# Mutating a nanobody against a DUF2452 domain-containing protein

The site on this target, a DUF2452 domain-containing protein from Gammaproteobacteria, posed a problem of mixed chemistry. A helix presented charged and polar side chains beside aliphatic ones, nearby strands added both hydrophobic and polar surface, and loop residues near the N-terminus lay alongside. A binder had to cover the nonpolar parts without leaving buried polar groups short of partners. All structures and binding outcomes described here were computed, not measured.

Target sequence: MTNKTKNNSLLPYGTSSSAPAIKLPDLKLFHSERGSIARNYFENAAELLNKEFNELKELSQLNDIVYGASYNFVPRVGQKYHLYQKEDGSYLLSMIENWKTYKFLASVTYTADSVWKRS

Starting nanobody (VHH, 122 residues): ELQLVESGGGLVQAGGSLTVSCAASGFTISPIATGWSRQAPGKERELVAGINFFRNTYYADTVKGRFTISRDNAKNTLYLQMNSLKPEDTAMYYCARSDDPLSLKEADFDYWGQGTQVTVSG

In silico complex, binder last:
Amino acid sequence: MTNKTKNNSLLPYGTSSSAPAIKLPDLKLFHSERGSIARNYFENAAELLNKEFNELKELSQLNDIVYGASYNFVPRVGQKYHLYQKEDGSYLLSMIENWKTYKFLASVTYTADSVWKRS
Amino acid sequence: ELQLVESGGGLVQAGGSLTVSCAASGFTISPIATGWSRQAPGKERELVAGINFFRNTYYADTVKGRFTISRDNAKNTLYLQMNSLKPEDTAMYYCARSDDPLSLKEADFDYWGQGTQVTVSG
């Protein structure tokens, strides 16, 4: 049973069915008896690249959330902060740990590149 | 094309265990919320388990302690481990997703797979 999908005429294209976005070209060496033994090297390298790309997607999602959060301080590099969700669904970033008023989501650290990371 | 394909359903005796899985293609599941809903004949669809971007989890009271949701980001696959199954768990089980990365509520899930049938006898 398929339900509705949010439509966006500008959605990205091009990822394959198994989630890896980066694929090896179909080289003749991979089909030869002598050359096929090198396939593992290239497959492992492609797997590492795909892992890094997925990690970038996760980091970008975190930053979209954190930069959408409300806070009234200037973040300091290396400082840990705590992300909460308010009852209305909006996000709050705070120095207060274990704040029971709001739903705790994650602890995050501000870096010199202006990128938030999970602590 | 975006797809969620469930598998692993089947017939199991009461008290038994079963794992269902959901392979996602055309999108990455780790930055979003995903979950499992079920629908028995004559009943409304019920969200039984959810996992969000931060790996916070939700379980319906009827399955809490017996079901475990998990996500394998490397395989882009969602799992539901179902233990101590009861005849009341008989339903079509659907993998679901939400573009809201924090969603743990059924109303926020807006795309489903075709489902896999789980039947618990006894």

Residues are numbered sequentially along each chain, not by an antibody scheme. Each step made one mutation in the parent, meaning the best design up to that point.

## Step 1: F53→W

Once F53→W was in the sequence, predicted affinity was far lower than the parent's. In CDR2, F53 had rested against E58, Q61, L62 and I65 of the target helix. The tryptophan variant could not be placed reliably on the target. The mutation kept an aromatic ring, so the likely difficulty was the size or shape of the indole.

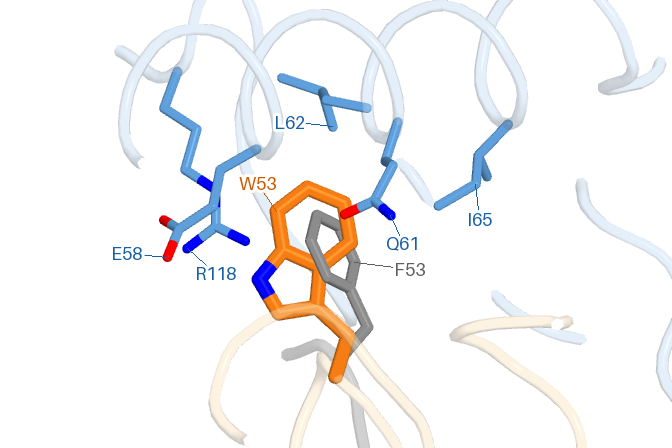
F53→W, with the old side chain in gray, the new one in orange, and target residues E58, Q61, L62, I65 and R118 in blue. These views use one predicted model apiece and draw its polar contacts as dashes; the description keeps to bonds found in a majority of the models.

## Step 2: T28→P

Following T28→P, the target was predicted to be bound worse than by the parent. T28, in CDR1, had hydrogen-bonded to target K57 and lain against it, whereas the variant gave no dependable binding geometry. Proline removes the hydroxyl and restricts the backbone, and either change could have accounted for the loss.

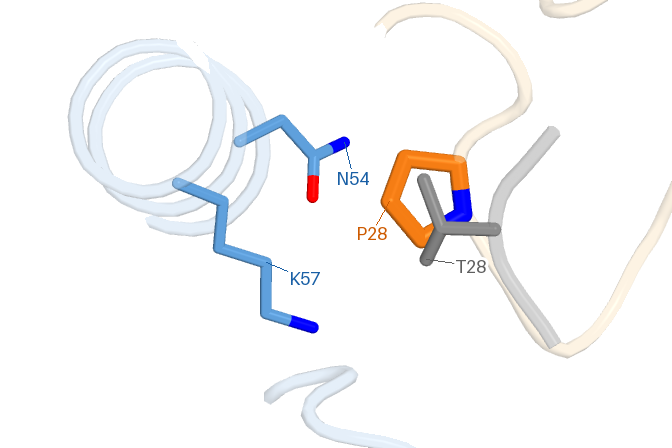
T28→P with target residues N54 and K57.

## Step 3: F54→I

The F54→I variant showed much poorer computed binding. From CDR2, F54 had bridged L62 and I65 on the target helix and L83, L105, A106 and R118 on its strands. With isoleucine, the arrangement of the complex was uncertain. Hydrophobicity alone seemed insufficient, perhaps because a shorter, branched side chain could not span the surface that the flat ring covered.

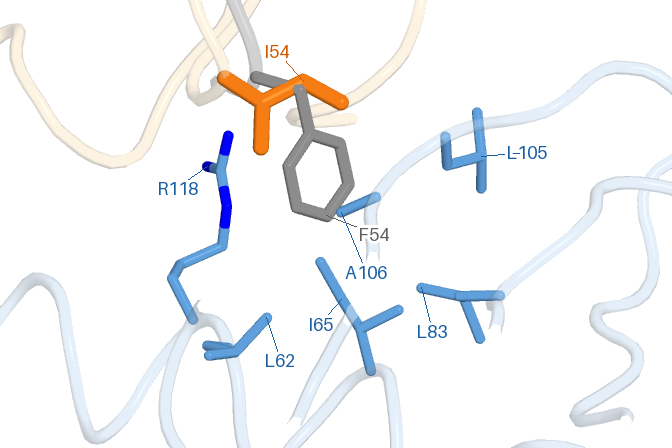
F54→I laid onto the parent's pose, with target residues L62, I65, L83, L105, A106 and R118.

## Step 4: F27→W

As I read the prediction, F27→W made little difference to binding. Neither residue at this CDR1 position kept steady contact with the target. The binder shifted, so that its T28 gained a hydrogen bond and packing with target N54 while its N76 lost contact with target A19. These changes may have offset each other, and the parent was retained.

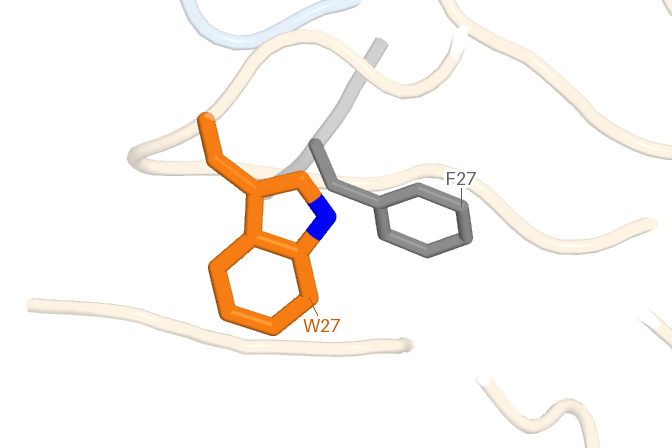
F27→W, with no target residue near enough to be drawn.

## Step 5: F54→E

When F54→E was made, the binder was expected to bind the target far worse. No trustworthy pose replaced the one in which the ring had met target L62, I65, L83 and L105. Target R118 might have offered glutamate a partner, but the patch was mostly nonpolar. Losing the ring and stripping water from a carboxylate were both plausible costs.

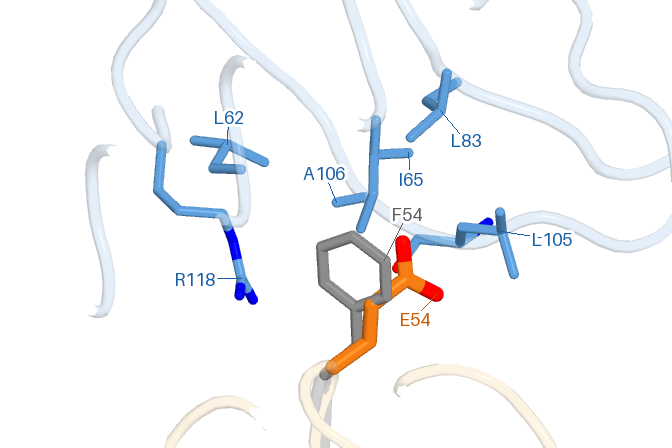
F54→E superimposed on the parent's pose, among target residues L62, I65, L83, L105, A106 and R118.

## Step 6: F53→K

Against the parent, F53→K lost heavily on predicted binding. Lysine could in principle have paired with target E58, one of the ring's neighbours, but no well-defined complex supported that pairing. A flexible, charged chain was probably a poor substitute for the phenyl face over target L62 and I65.

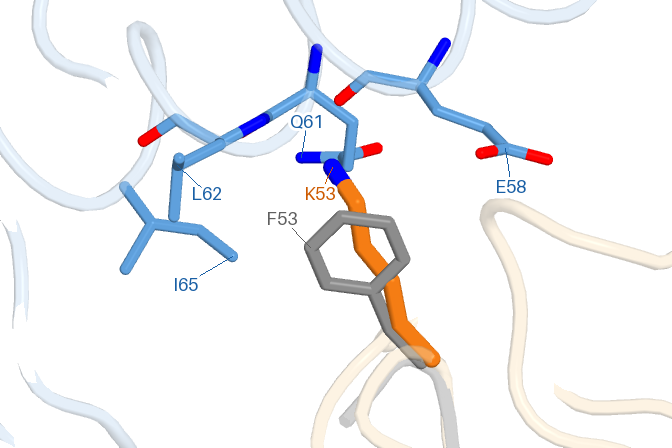
F53→K laid onto the parent's pose, with target residues E58, Q61, L62 and I65.

## Step 7: F54→W

With F54→W in the sequence, modelled affinity fell sharply. The phenylalanine's contacts across the target's helix and strands gave way to an unresolved binding mode. Aliphatic, acidic and larger aromatic replacements had now all fared badly here, which suggested that the patch selected for the particular size and shape of phenylalanine.

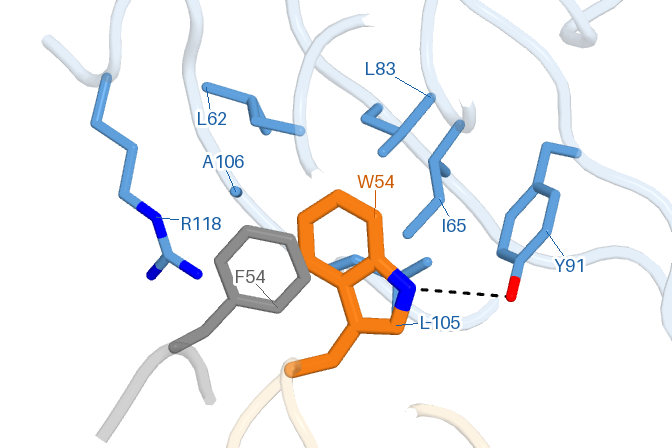
F54→W with target residues L62, I65, L83, Y91, L105, A106 and R118.

## Step 8: D110→E

After D110→E, the target was predicted to be bound about as well as by the parent. Both acids at this CDR3 position touched target K6 and formed a salt bridge with it, so the flexible lysine apparently accommodated the extra methylene. Elsewhere, binder P101 lost contact with target I65. The mutation was not carried forward.

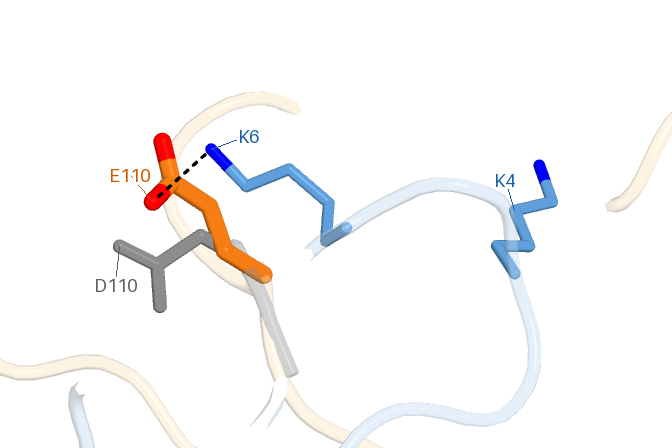
D110→E with target residues K4 and K6.

## Step 9: S30→K

The S30→K variant showed far weaker binding in the calculation. S30, in CDR1, had sat against target E58 and hydrogen-bonded to it. A positive charge beside a glutamate looks attractive on paper, yet the variant had no reliable placement. I inferred that a spacing suited to a short hydroxyl side chain left too little room for lysine.

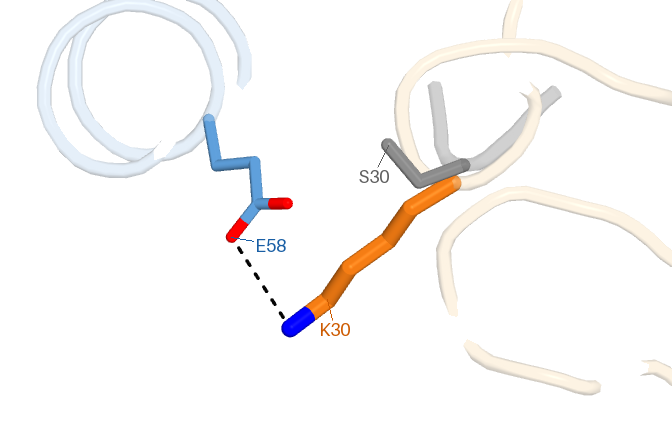
S30→K with target residue E58.

## Step 10: N56→Q

The way I saw it, N56→Q was a gain for predicted binding, and the variant became the parent. In CDR2, N56 had only grazed target L105, whereas Q56 hydrogen-bonded to the backbone of target F104. One more methylene presumably brought the same amide group within reach of the strand.

The pose also moved. Binder T28 came to lie against target S18, with a hydrogen bond between their backbones, and bonded to the backbone of target A19, while binder N76 left A19. Some of the benefit may have come from this rearrangement.

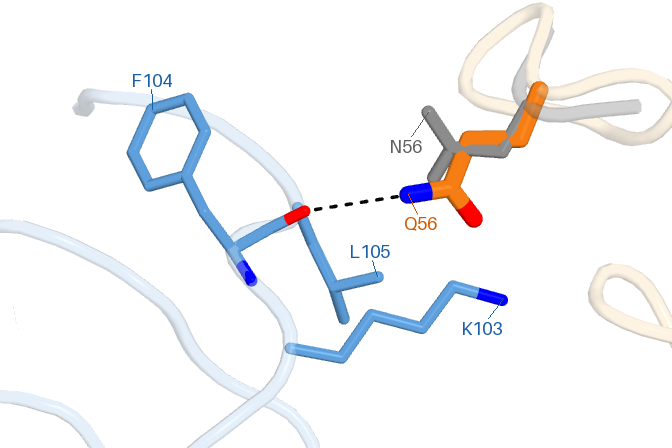
N56→Q with target residues K103, F104 and L105.

## Step 11: S30→R

When S30→R was made in the Q56 parent, the binder was predicted to bind much worse. The mutation removed the hydroxyl that had bonded to target E58, and no credible pose showed a salt bridge in its place. Arginine thus echoed lysine, although these variants could not separate the effect of length from that of charge.

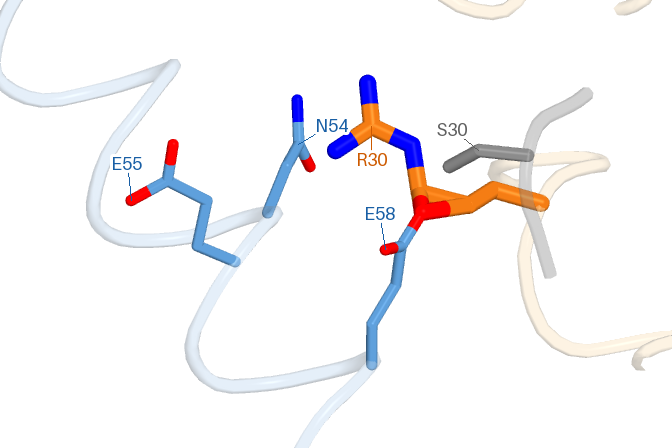
S30→R with target residues N54, E55 and E58.

## Step 12: F53→K

Against the parent carrying Q56, F53→K again lost by a wide margin on computed binding. As before, the ring's packing along target E58, Q61, L62 and I65 had no clear counterpart, because the variant's position was uncertain. The hydrogen bond acquired nearby in CDR2 did not appear to make the phenylalanine dispensable.

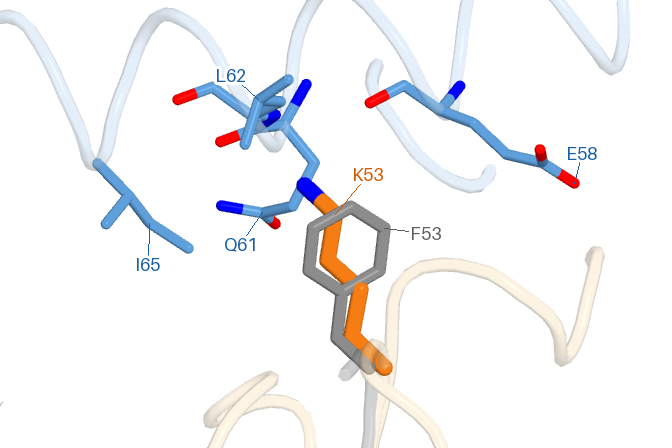
F53→K superimposed on the parent's pose, beside target residues E58, Q61, L62 and I65.

## Step 13: Q56→P

Once Q56→P was introduced, expected affinity was far lower. Proline has no side-chain amide to bond with the backbone of target F104, and the complex could not be modelled with confidence. The earlier N56 design had held a pose without that bond, so proline may also have distorted CDR2, which carried F53 and F54.

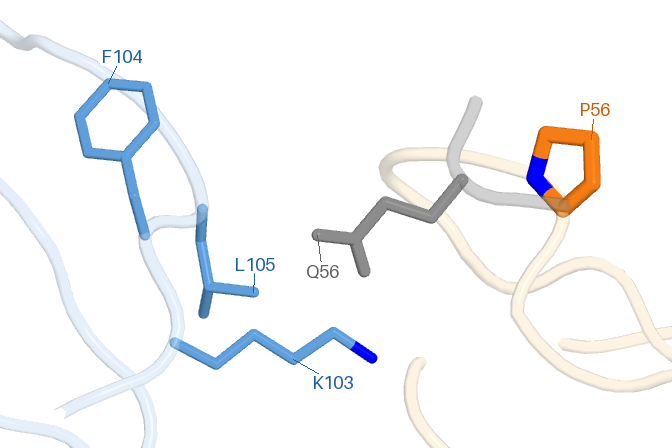
Q56→P with target residues K103, F104 and L105.

## Step 14: L102→F

Following L102→F, the target was bound far worse than by the parent in the prediction. L102, in CDR3, had lain against Q85, Y91 and L105 on the target strands. No convincing pose emerged with phenylalanine. Its larger, more rigid side chain may have crowded this surface, outweighing any benefit of aromatic contact with target Y91.

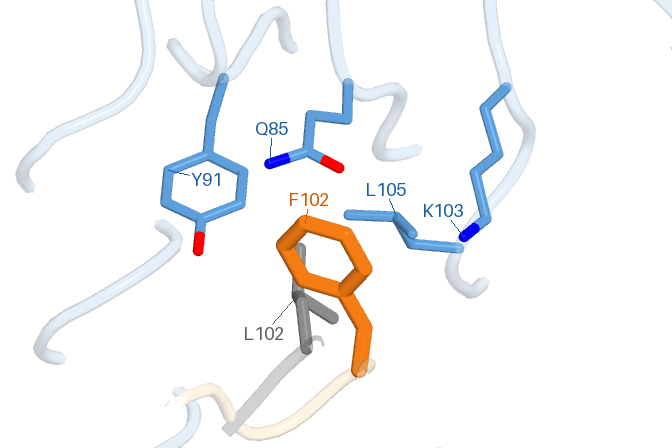
L102→F with target residues Q85, Y91, K103 and L105.

## Step 15: P31→L

The P31→L variant showed better modelled binding and became the parent, with Q56 retained. In CDR1, P31 had touched target S17, S18 and Q61. L31 instead lay along K57, E58 and Q61 of the target helix, and its backbone hydrogen-bonded to Q61. Leucine can cover the aliphatic stems of such polar side chains, and it restores the backbone NH that proline lacks. Either feature could have helped.

As the binder moved, its T28 gave up the contacts with target S18 and A19 gained in step 10. Closer engagement of the helix apparently outweighed them.

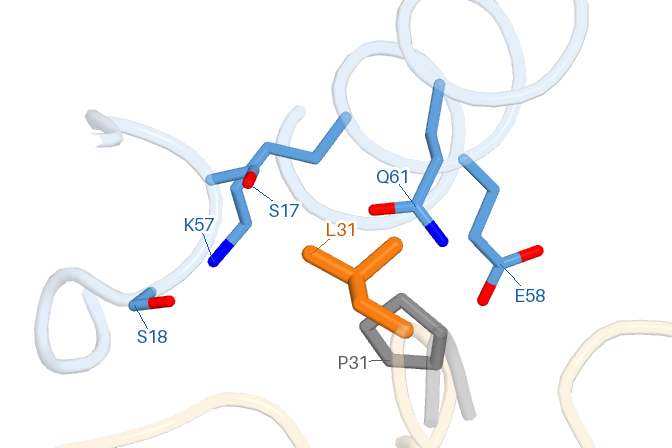
P31→L with target residues S17, S18, K57, E58 and Q61.

## Step 16: L102→G

On my reading, L102→G was a gain for computed binding, and it was kept alongside L31 and Q56. In this parent, L102 had touched only target Y91. G102 used its backbone to hydrogen-bond with target Y91 and K103. The pose shifted, binder D100 gained hydrogen bonds to target Q85 and Y91, and binder P101 settled against target I65, while binder F54 lost contact with target L62.

Removing the side chain probably let CDR3 approach the strands more closely or bend more freely. That reading also fitted the poor result with the bulkier phenylalanine.

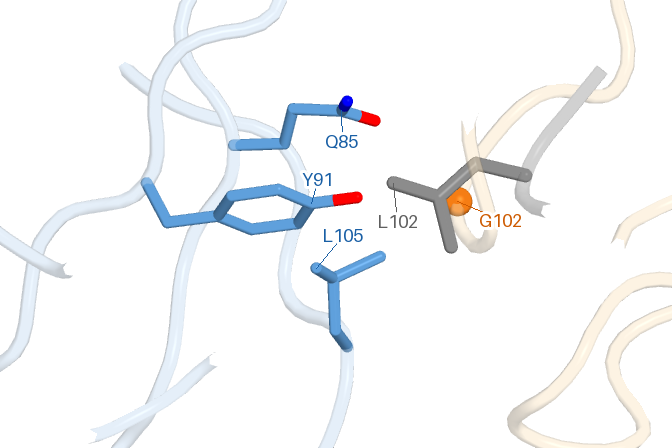
L102→G with target residues Q85, Y91 and L105.

## The design carrying P31→L, N56→Q and L102→G

The best design overall combined these mutations and was predicted to bind far better than the start, although confidence in its modelled interface was only moderate.

Final sequence: ELQLVESGGGLVQAGGSLTVSCAASGFTISLIATGWSRQAPGKERELVAGINFFRQTYYADTVKGRFTISRDNAKNTLYLQMNSLKPEDTAMYYCARSDDPGSLKEADFDYWGQGTQVTVSG

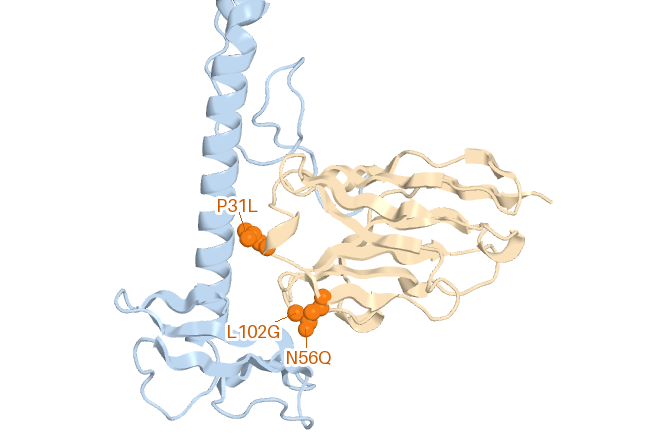
The whole final complex, with the target in pale blue, the binder in pale orange, and the side chains that differ from the start as orange spheres.

## What the target wanted from a binder

The predictions favored phenylalanine at binder positions 53 and 54, with F53 on the target helix and F54 reaching from target I65 to L83, L105 and A106. Every replacement tried at either position carried a large predicted cost. Beside them, position 56 did best with glutamine, whose amide reached the backbone of target F104.

In CDR1, the favored pattern was small hydroxyl side chains at 28 and 30, bonding to target K57 and E58 respectively, with leucine at 31 along the helix. In CDR3, it was glycine at 102, with the loop backbone and binder D100 making polar contacts to the target strands. Binder positions 27 and 110 tolerated the conservative mutations tried, without benefit.

The computed results argued against tryptophan or lysine at 53, against isoleucine, glutamate or tryptophan at 54, and against long basic side chains at 30. They also disfavored proline at 28 or 56 and added bulk at 102. Across this site, the predictions appeared to reward a close fit and reachable hydrogen bonds, while a nearby opposite charge was not enough to justify a charged mutation.